Q: The target is a PemK/MazF family toxin of a type II toxin-antitoxin system from Chromatiaceae: MFTGRPLPPLPPVVTEANWAAGFVHNCRQSLLLFGSNRSIPVPRRPVVEVRADGVRIVVLPCTSKTQSINLEFFELTPERIHWTRADAPRSYAFYRYETVPANALIGKKIGTMTHPARIDLMNWLKERY

The starting binder is an antibody Fv, numbered sequentially along each chain: VH: QVQLRESGPGLVKPSQTLSLTCTVSGDSITKGRYAWNWIRQRPGRGLEWIGYIFRNGMTNYNPSLRSRIAISLETAKNQLSLRLSSVSAADTAIYYCARLKQGEDDDFLYDYFDFWGQGTLVTVSS VL: DIQMTQSPSSLSASVGDRVTITCRASHNIGINLNWYQQKPGKAPKLLIYAASRLQSGVPSRFSGSGSRTDFTLTISSLQPEDFAAYYCQQDYDPPYTFGQGTRLEIK

Here is the predicted structure of the unmutated complex.
């Protein structure tokens, strides 16, 4: 449920200096607002790590529902990400970031964005904030 | 029960392309949570991961070799292949194909090479 | 890249001895560490996955322990057929990397 909520502030600086390595992890759904209103809850959701500052991580929640014409989502195409799991879902990263404690990320990373894709995501985010 | 077997020429000249095939028997390469890998072992050195391919065709390559590697599937023949371009003597090695099984416990993800081919020696020499 | 360093590079031991091989990762890899045995002229064979889980068909004298960066493979009572090279391997992050190997020789 995102209608009527204020847009969260962009992290103080979104630059390559404080940009995470473009990792994609599973995140505890209970710590995310995106997807919290599902009628059938899921225990975890893929997220893109945007910035890490010690004990907190700024993330973009992902959905597997097709968003190819929705400007609020950034598509993680095969050219943009090296997946490490055979059944990794097709994923679209939502532009509204959330901040989670570092222990909200579970398991090992499930994908890594290419360097050009990380730059594209950074520019795409700047356009939205 | 799953068996992997490498095949290809044992001798390749410098600057040419090394081409290998791995034939999988006892199971289908289109099933399960597996990555299909190439791994090599150079003389006097340990094991080096080359890359993998998933059943949907997506690949991941060792950055040290990425510009020279192509891994592909031939699902009708239950095979995977490796092409390594512009070879030199440094590419002389035993080449293995291997299946990486992808497992999951609750929140923990783990992967391991559960079946390997017997290996095939490729020598790069003029 | 995550570097894996094994110690020792080689060792000799007698049948019945307790043997310990160590592996250190350059990064915290949790328990995403596997151990393989390779006999001369043969492909590697999986012994242990997830740092401590014994693969089906592997004798119970093999065990693994450790987490984060420091890992150990132990053979509790060495047998003649354990003459081999042993490799650790991380499955935390591609490129998947192996230790340089430990050659175990039976006295």
């Amino acid at each position: 449920m995102f209608t009527g909520r204020p847009l969260p502030p962009l992290p103080p600086v979104v630059t390559e200096a404080n940009w995470a390595a473009g990792f994609v992890h599973n995140c505890r759904q209970s710590l995310l607002l995106f997807g919290s209103n599902r009628s059938i809850p899921v225990p975890r959701r893929p997220v893109v790590e945007v910035r890490a500052d010690g004990v907190r991580i700024v993330v973009l929640p992902c959905t597997s529902k097709t968003q190819s014409i929705n400007l609020e989502f950034f598509e993680l195409t095969p050219e943009r990400i090296h997946w490490t799991r055979a059944d990794a879902p097709r994923s679209y990263a939502f532009y509204r970031y959330e901040t989670v404690p570092a222990n909200a990320l579970i398991g090992k990373k499930i994908g890594t964005m290419t360097h050009p894709a990380r730059i594209d995501l950074m520019n795409w985010l700047k356009e939205r904030y | 029960q799953v068996q992997l077997r490498e095949s290809g020429p044992g001798l390749v000249k410098p600057s040419q392309t090394l081409s290998l095939t791995c034939t999988v028997s006892g199971d289908s390469i289109t099933k399960g949570r597996y990555a299909w890998n190439w791994i090599r072992q150079r003389p006097g050195r340990g094991l080096e991961w080359i890359g993998y391919i998933f059943r949907n065709g997506m690949t991941n390559y060792n950055p040290s070799l990425r510009s020279r590697i192509a891994i592909s599937l031939e699902t009708a023949k239950n095979q995977l292949s490796l092409r390594l371009s512009s070879v030199s003597a440094a590419d002389t090695a035993i080449y293995y194909c291997a299946r990486l099984k992808q497992g999951e416990d609750d929140d923990f993800l783990y992967d391991y090479f559960d079946f390997w081919g017997q290996g095939t020696l490729v020598t790069v020499s003029s | 890249d995550i570097q894996m360093t094994q110690s020792p590079s080689s060792l000799s031991a007698s049948v019945g001895d307790r043997v310990t091989i160590t592996c250190r990762a350059s990064h915290n890899i949790g328990i995403n560490l596997n151990w393989y045995q390779q006999k001369p002229g043969k492909a590697p064979k999986l012994l242990i996955y997830a740092a401590s889980r014994l693969q089906s068909g592997v004798p119970s004298r093999f065990s693994g322990s450790g987490s984060r960066t420091d890992f150990t493979l132990t053979i509790s009572s060495l047998q003649p057929e354990d003459f081999a090279a042993y490799y650790c391997q991380q499955d935390y992050d591609p490129p998947y990397t192996f230790g340089q190997g430990t050659r175990l020789e039976i006295k």

Where do they meet?

A: The heavy chain's CDR loops cover the target's His82 to Asp87 and reach its Arg28, Arg44 and Lys108, while light CDR3 meets its Thr84, Lys108 and Lys109. Nothing here is measured: every structure and effect on binding is a model's prediction. Each mutant is compared with the parent, the best design so far.

Q: The first mutant combines heavy Met58 to Gln, Asn60 to Thr and Leu109 to Asp. On the target, Met58 rests against Pro78 and Trp83, Asn60 against His82, and Leu109 against Arg85 and Lys108. Does it at least match the parent?

A: Yes, it is predicted to surpass it, and becomes the parent. Gln58 lies against His82 and hydrogen-bonds to Trp83's backbone, Thr60 hydrogen-bonds to His82, and Asp109 forms a salt bridge with the target's Arg44, though heavy Tyr52 loses its bond to Trp83. Polar side chains plausibly suit this polar, basic surface, but no substitution can take sole credit.

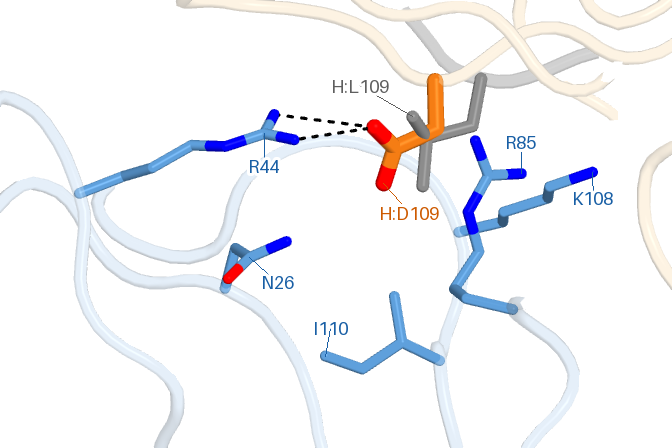
Heavy Leu109 (old side chain, gray) to Asp (new, orange), with the target's Arg44, Arg85 and Lys108 in blue. Only one of the repeated predictions is pictured each time, with dashes for its possible hydrogen bonds; the text follows the consensus of the predictions, so the two can differ.

Q: Light Tyr92, in CDR3, leans on the target's Lys108. What does Tyr92 to Asp do?

A: It weakens predicted binding. Asp92 only grazes Lys108 and forms no salt bridge, so the ring's packing probably matters more than an opposite charge.

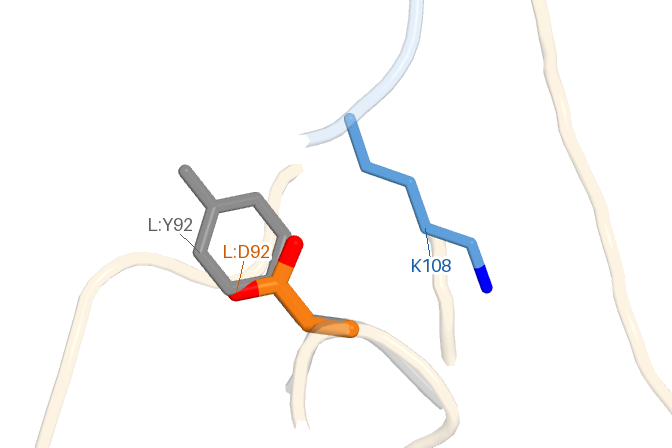
Light Tyr92 to Asp, beside the target's Lys108.

Q: Take heavy Arg33 to Lys, Tyr34 to Trp and Phe54 to Leu. Arg33 pairs with the target's Asp87, Tyr34 brushes its Ala86, and Phe54 covers its Thr84 to Ala86. Up, down or flat?

A: Down, in the prediction. The new residues keep much the same partners, although heavy Asp109 leaves the target's Arg85. Leucine may cover the loop less well than a ring, but the contacts identify no culprit.

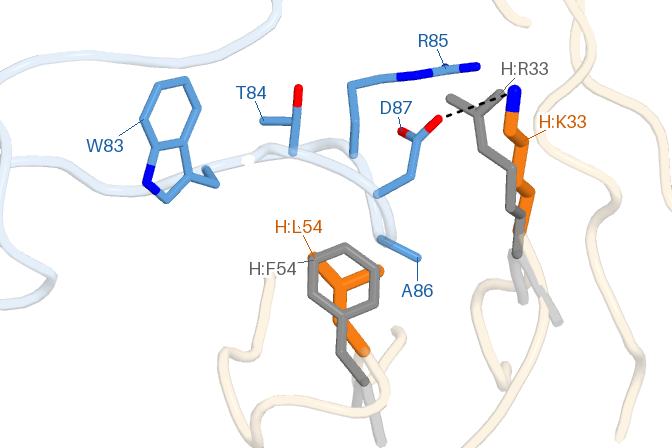
Heavy Phe54 to Leu and Arg33 to Lys, along the target's Trp83 to Asp87.

Q: Now heavy Arg33 to Lys comes with heavy Gly103 to Tyr and light Asp93 to Tyr. Arg33 pairs with the target's Asp87, Gly103's backbone bonds to its Arg85, and Asp93 pairs with its Lys109. Is this likely to be stickier?

A: No, it is predicted to be less sticky. Both salt bridges and the backbone bond disappear. Tyr93 settles against the target's Thr84 and Lys109 and hydrogen-bonds to Thr112, which apparently does not compensate.

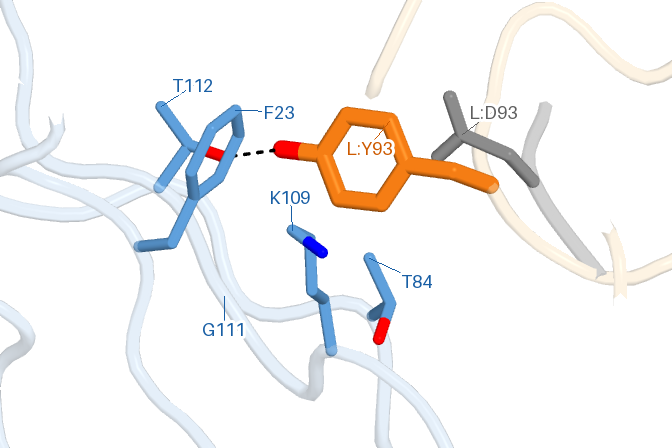
Light Asp93 to Tyr, near the target's Thr84, Lys109 and Thr112.

Q: Heavy Phe54, in CDR2, lies across the target's Thr84, Arg85 and Ala86. Predict the consequence of Phe54 to Gln alone.

A: Probably much weaker engagement. The model cannot place this mutant reliably, so its contacts are unknown. A flexible amide is presumably a poor substitute for a broad hydrophobic face.

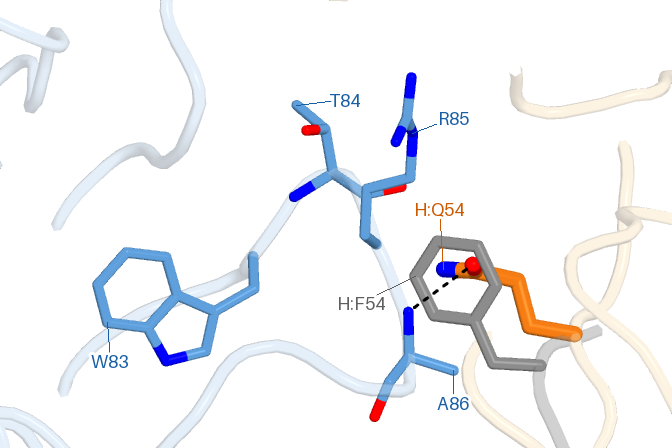
Heavy Phe54 to Gln, by the target's Trp83 to Ala86.

Q: Heavy Arg55 just reaches the target's Asp87. Does Arg55 to Tyr hold the parent's level?

A: No, it is predicted to fall far short. Tyr55 merely skims the target's Ala86. Such faint contacts hardly explain the drop, though losing a positive charge near Asp87 may contribute.

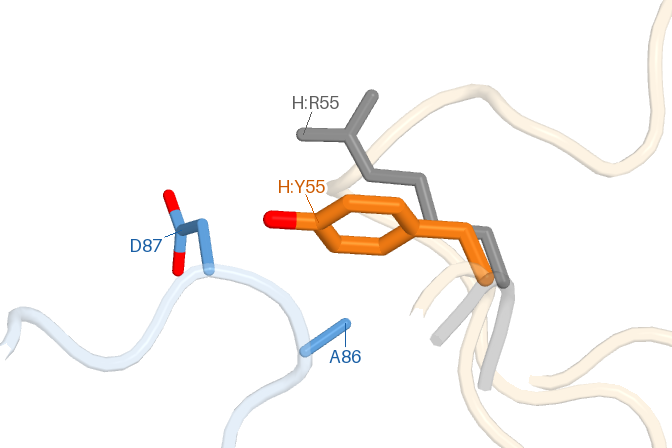
Heavy Arg55 to Tyr, with the target's Ala86 and Asp87.

Q: Heavy Arg33, in CDR1, pairs with the target's Asp87 but sits near its like-charged Arg85. What does Arg33 to Asn do?

A: Nothing notable; predicted binding holds steady and the parent stays. Asn33 hydrogen-bonds to Asp87's side chain and backbone. Those bonds, with less repulsion from Arg85, may offset the lost salt bridge.

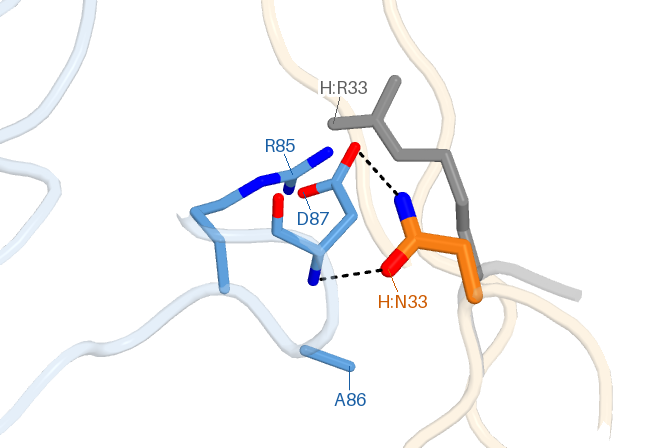
Heavy Arg33 to Asn, facing the target's Arg85 to Asp87.

Q: Consider heavy Arg33 to Pro, heavy Asp111 to Gly and light Asp93 to Gly. The old residues form salt bridges to the target: Arg33 with Asp87, Asp111 with Arg85 and Lys108, and Asp93 with Lys109. Up, down or flat?

A: Sharply down, by prediction, with no trustworthy binding geometry. The charges are gone, and proline and glycine may also disturb the loops. The blame cannot be divided.

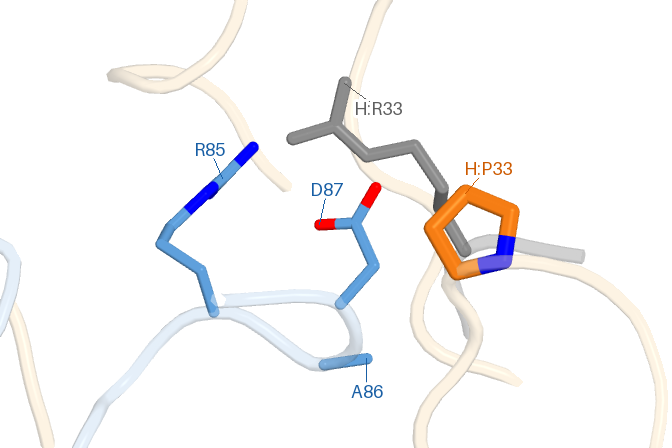
Heavy Arg33 to Pro, overlaid on the parent's pose near the target's Arg85 to Asp87.

Q: Another mutant has heavy Phe54 to Tyr, Asp106 to Leu and Asp111 to Asn. Phe54 covers the target's Thr84 to Ala86, Asp106 skirts its Pro43, Arg44 and Ile106, and Asp111 pairs with its Arg85 and Lys108. Is it stickier?

A: No, it is expected to be far less sticky, and its placement is too uncertain to read. Neutralizing Asp111 is a plausible cause, but the added hydroxyl or the leucine could also be responsible.

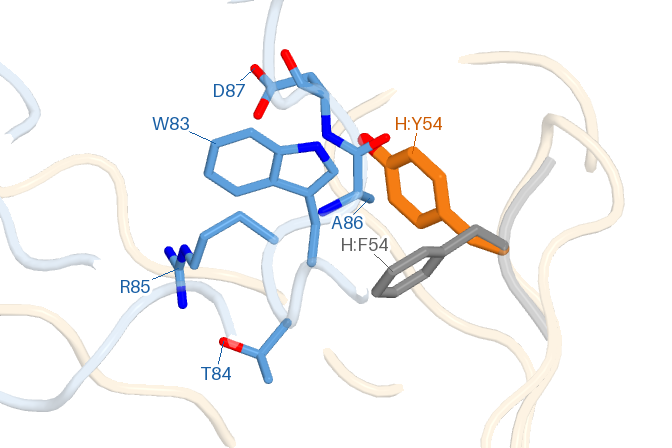
Heavy Phe54 to Tyr, superposed on the parent's pose beside the target's Trp83 to Asp87.

Q: Heavy Asp105, in CDR3, hydrogen-bonds through its backbone to the target's Arg44. How would Asp105 to Glu affect engagement?

A: Probably no change, so the parent stays. Glu105 keeps both the bond and the charge, and its extra length seems immaterial.

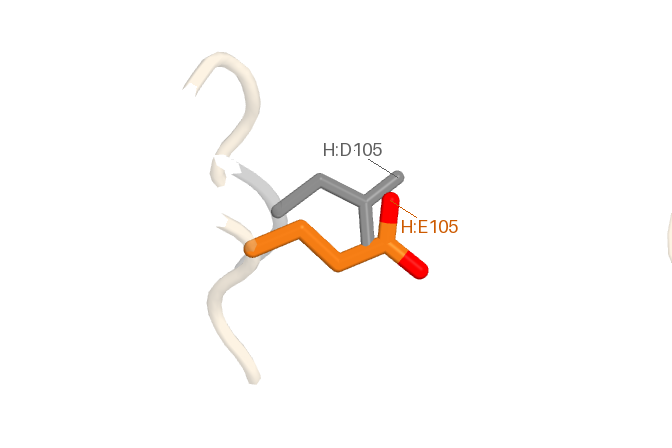
Close-up of heavy Asp105 to Glu, with no target residue near enough to draw.

Q: Heavy Asp106 has only glancing contact with the target's Pro43, Arg44 and Ile106. Is Asp106 to Asn at least as good as the parent?

A: Yes, a predicted match, though it is not carried forward. Asn106 still skims Arg44 and Ile106, suggesting that this charge contributes little.

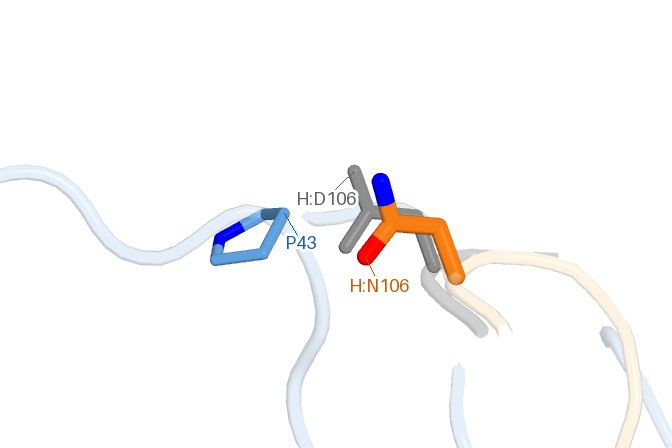
Heavy Asp106 to Asn, near the target's Pro43.

Q: Heavy Gln58 rests on the target's His82 and bonds to its Trp83 backbone. What does Gln58 to Asn do?

A: It weakens binding in the model. Asn58 scarcely reaches the target's Pro78 and Trp83, and heavy Thr60 loses its bond to His82. The same amide, one carbon shorter, seems unable to span the gap.

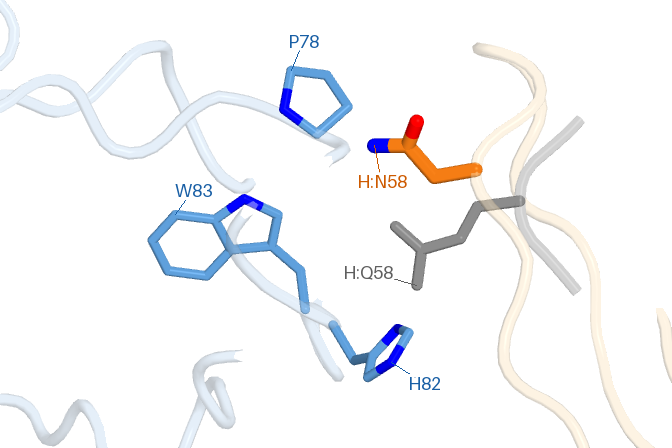
Heavy Gln58 to Asn, with the target's Pro78, His82 and Trp83.

Q: Back to heavy Asp105 and its backbone bond to the target's Arg44. Is Asp105 to Pro up, down or flat?

A: Down, as modelled. That bond survives, but heavy Glu104 loses its salt bridge to Arg44, and heavy Gln58 and Thr60 let go of the target's His82. Since glutamate is tolerated, proline's rigidity or lack of charge may be unsettling the loop.

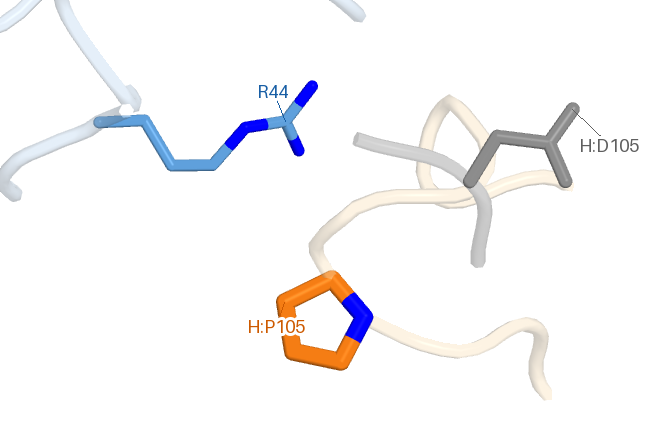
Heavy Asp105 to Pro by the target's Arg44, with the parent overlaid on the new pose.

Q: Light Asp91, in CDR3, holds the target's Lys108 by a salt bridge and a backbone hydrogen bond. Is Asp91 to Tyr likely to be stickier?

A: Yes, it is predicted to be stickier, and becomes the parent. Tyr91 gives up the salt bridge but keeps the backbone bond, and heavy Asp109 gains a bond to Lys108's backbone. With heavy Asp109 and Asp111 nearby, another acid may be redundant.

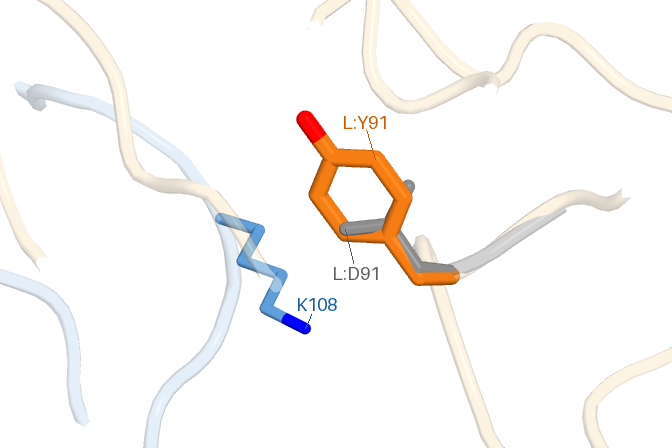
Light Asp91 to Tyr, next to the target's Lys108.

Q: Heavy Tyr110, in CDR3, lightly touches the target's Arg85. What would Tyr110 to Arg mean for engagement?

A: Probably weaker engagement. Arg110 finds no lasting partner, heavy Asp109 loses its bonds to the target's Arg44 and Lys108, and heavy Arg55 loses the salt bridge this parent makes to Asp87. A positive charge may disrupt an acidic loop facing a basic surface.

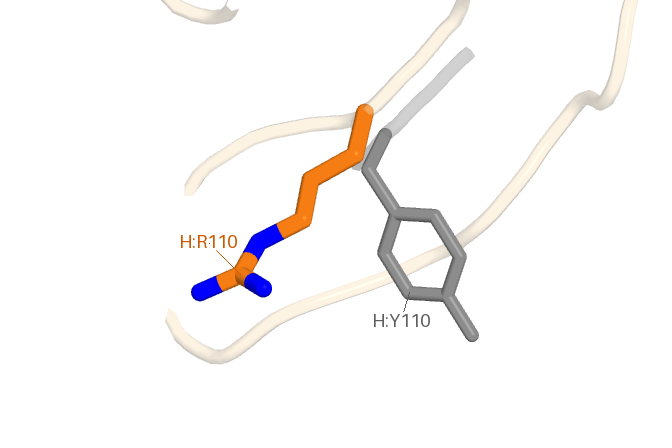
Close-up of heavy Tyr110 to Arg, with no target residue in drawing range.

Q: Heavy Tyr34, in CDR1, only brushes the target's Ala86. Does Tyr34 to Arg reach the parent's level?

A: Yes, it is predicted to exceed it, and becomes the parent. Arg34 hardly touches Ala86 either, but heavy Arg33's backbone now bonds to the target's Asp87, heavy Asp111 packs against its Lys108, and light Tyr92 against its His25. The benefit looks indirect, perhaps through loop shape or attraction toward Asp87.

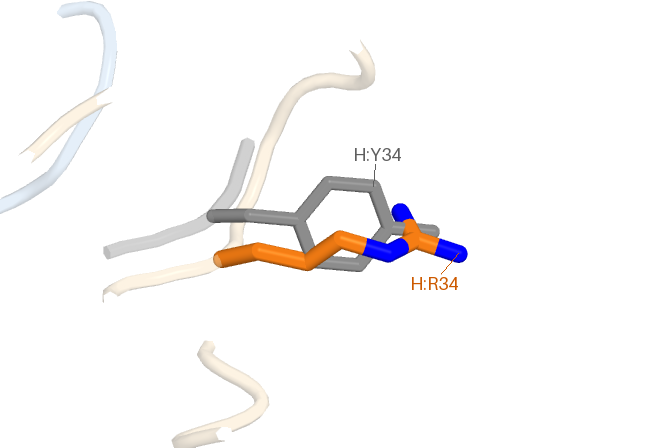
Close-up of heavy Tyr34 to Arg, with no target residue close enough to show.

Q: Heavy Arg34 now skims the target's Ala86. What does Arg34 to Asp do?

A: It greatly weakens predicted binding. Asp34 is just as peripheral, but heavy Arg55 loses its salt bridge to the target's Asp87, while heavy Arg33 swaps its backbone bond to Asp87 for a salt bridge. An acid here may repel Asp87 or distract the neighboring arginines.

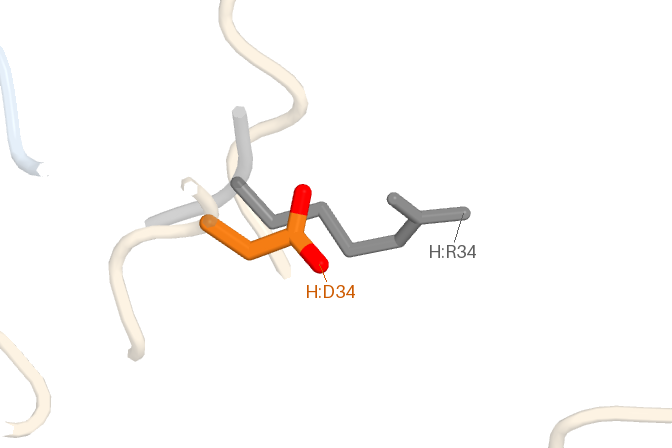
Close-up of heavy Arg34 to Asp, with no target residue drawn.

Q: Which design is best overall?

A: The one with heavy Tyr34 to Arg, Met58 to Gln, Asn60 to Thr and Leu109 to Asp, plus light Asp91 to Tyr. It is predicted to bind far better than the start, with a confidently modelled interface: VH: QVQLRESGPGLVKPSQTLSLTCTVSGDSITKGRRAWNWIRQRPGRGLEWIGYIFRNGQTTYNPSLRSRIAISLETAKNQLSLRLSSVSAADTAIYYCARLKQGEDDDFDYDYFDFWGQGTLVTVSS VL: DIQMTQSPSSLSASVGDRVTITCRASHNIGINLNWYQQKPGKAPKLLIYAASRLQSGVPSRFSGSGSRTDFTLTISSLQPEDFAAYYCQQYYDPPYTFGQGTRLEIK

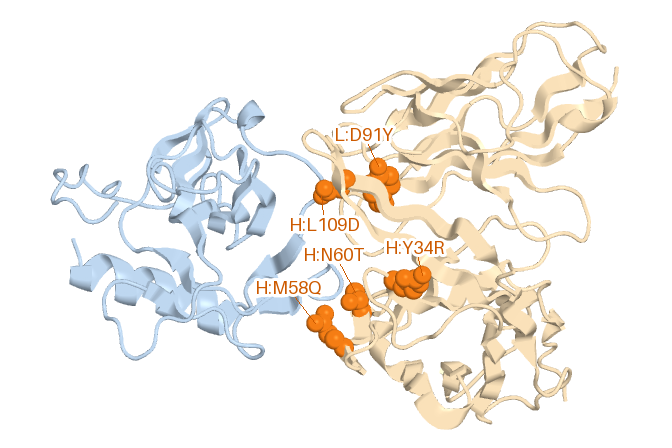
The final complex, target pale blue and binder pale orange, with side chains that differ from the start as orange spheres.

Q: What does this target want from a binder?

A: The predictions favor an acidic heavy CDR3, with Glu104 and Asp109 facing the target's Arg44, Asp107 its Arg28, and Asp111 its Lys108, while light Asp93 meets its Lys109. Those pairings come from the modelled structure, as none is tested alone. The target's Thr84 to Ala86 favors a hydrophobic ring at heavy 54 and also takes backbone bonds from heavy Gln102. Its His82 and Trp83 suit a long amide at heavy 58, alongside Thr60. Near its Asp87, arginines are favored at heavy 34 and 55, while heavy 33 accepts Arg or Asn.

The predictions argue against adding acids indiscriminately: tyrosine beats aspartate at light 91 and 92, even beside the target's Lys108. They also disfavor glutamine at heavy 54, a shorter amide at 58, proline at 105, arginine at 110 and aspartate at 34. Even residues that hardly touch the target can strongly shift predicted binding.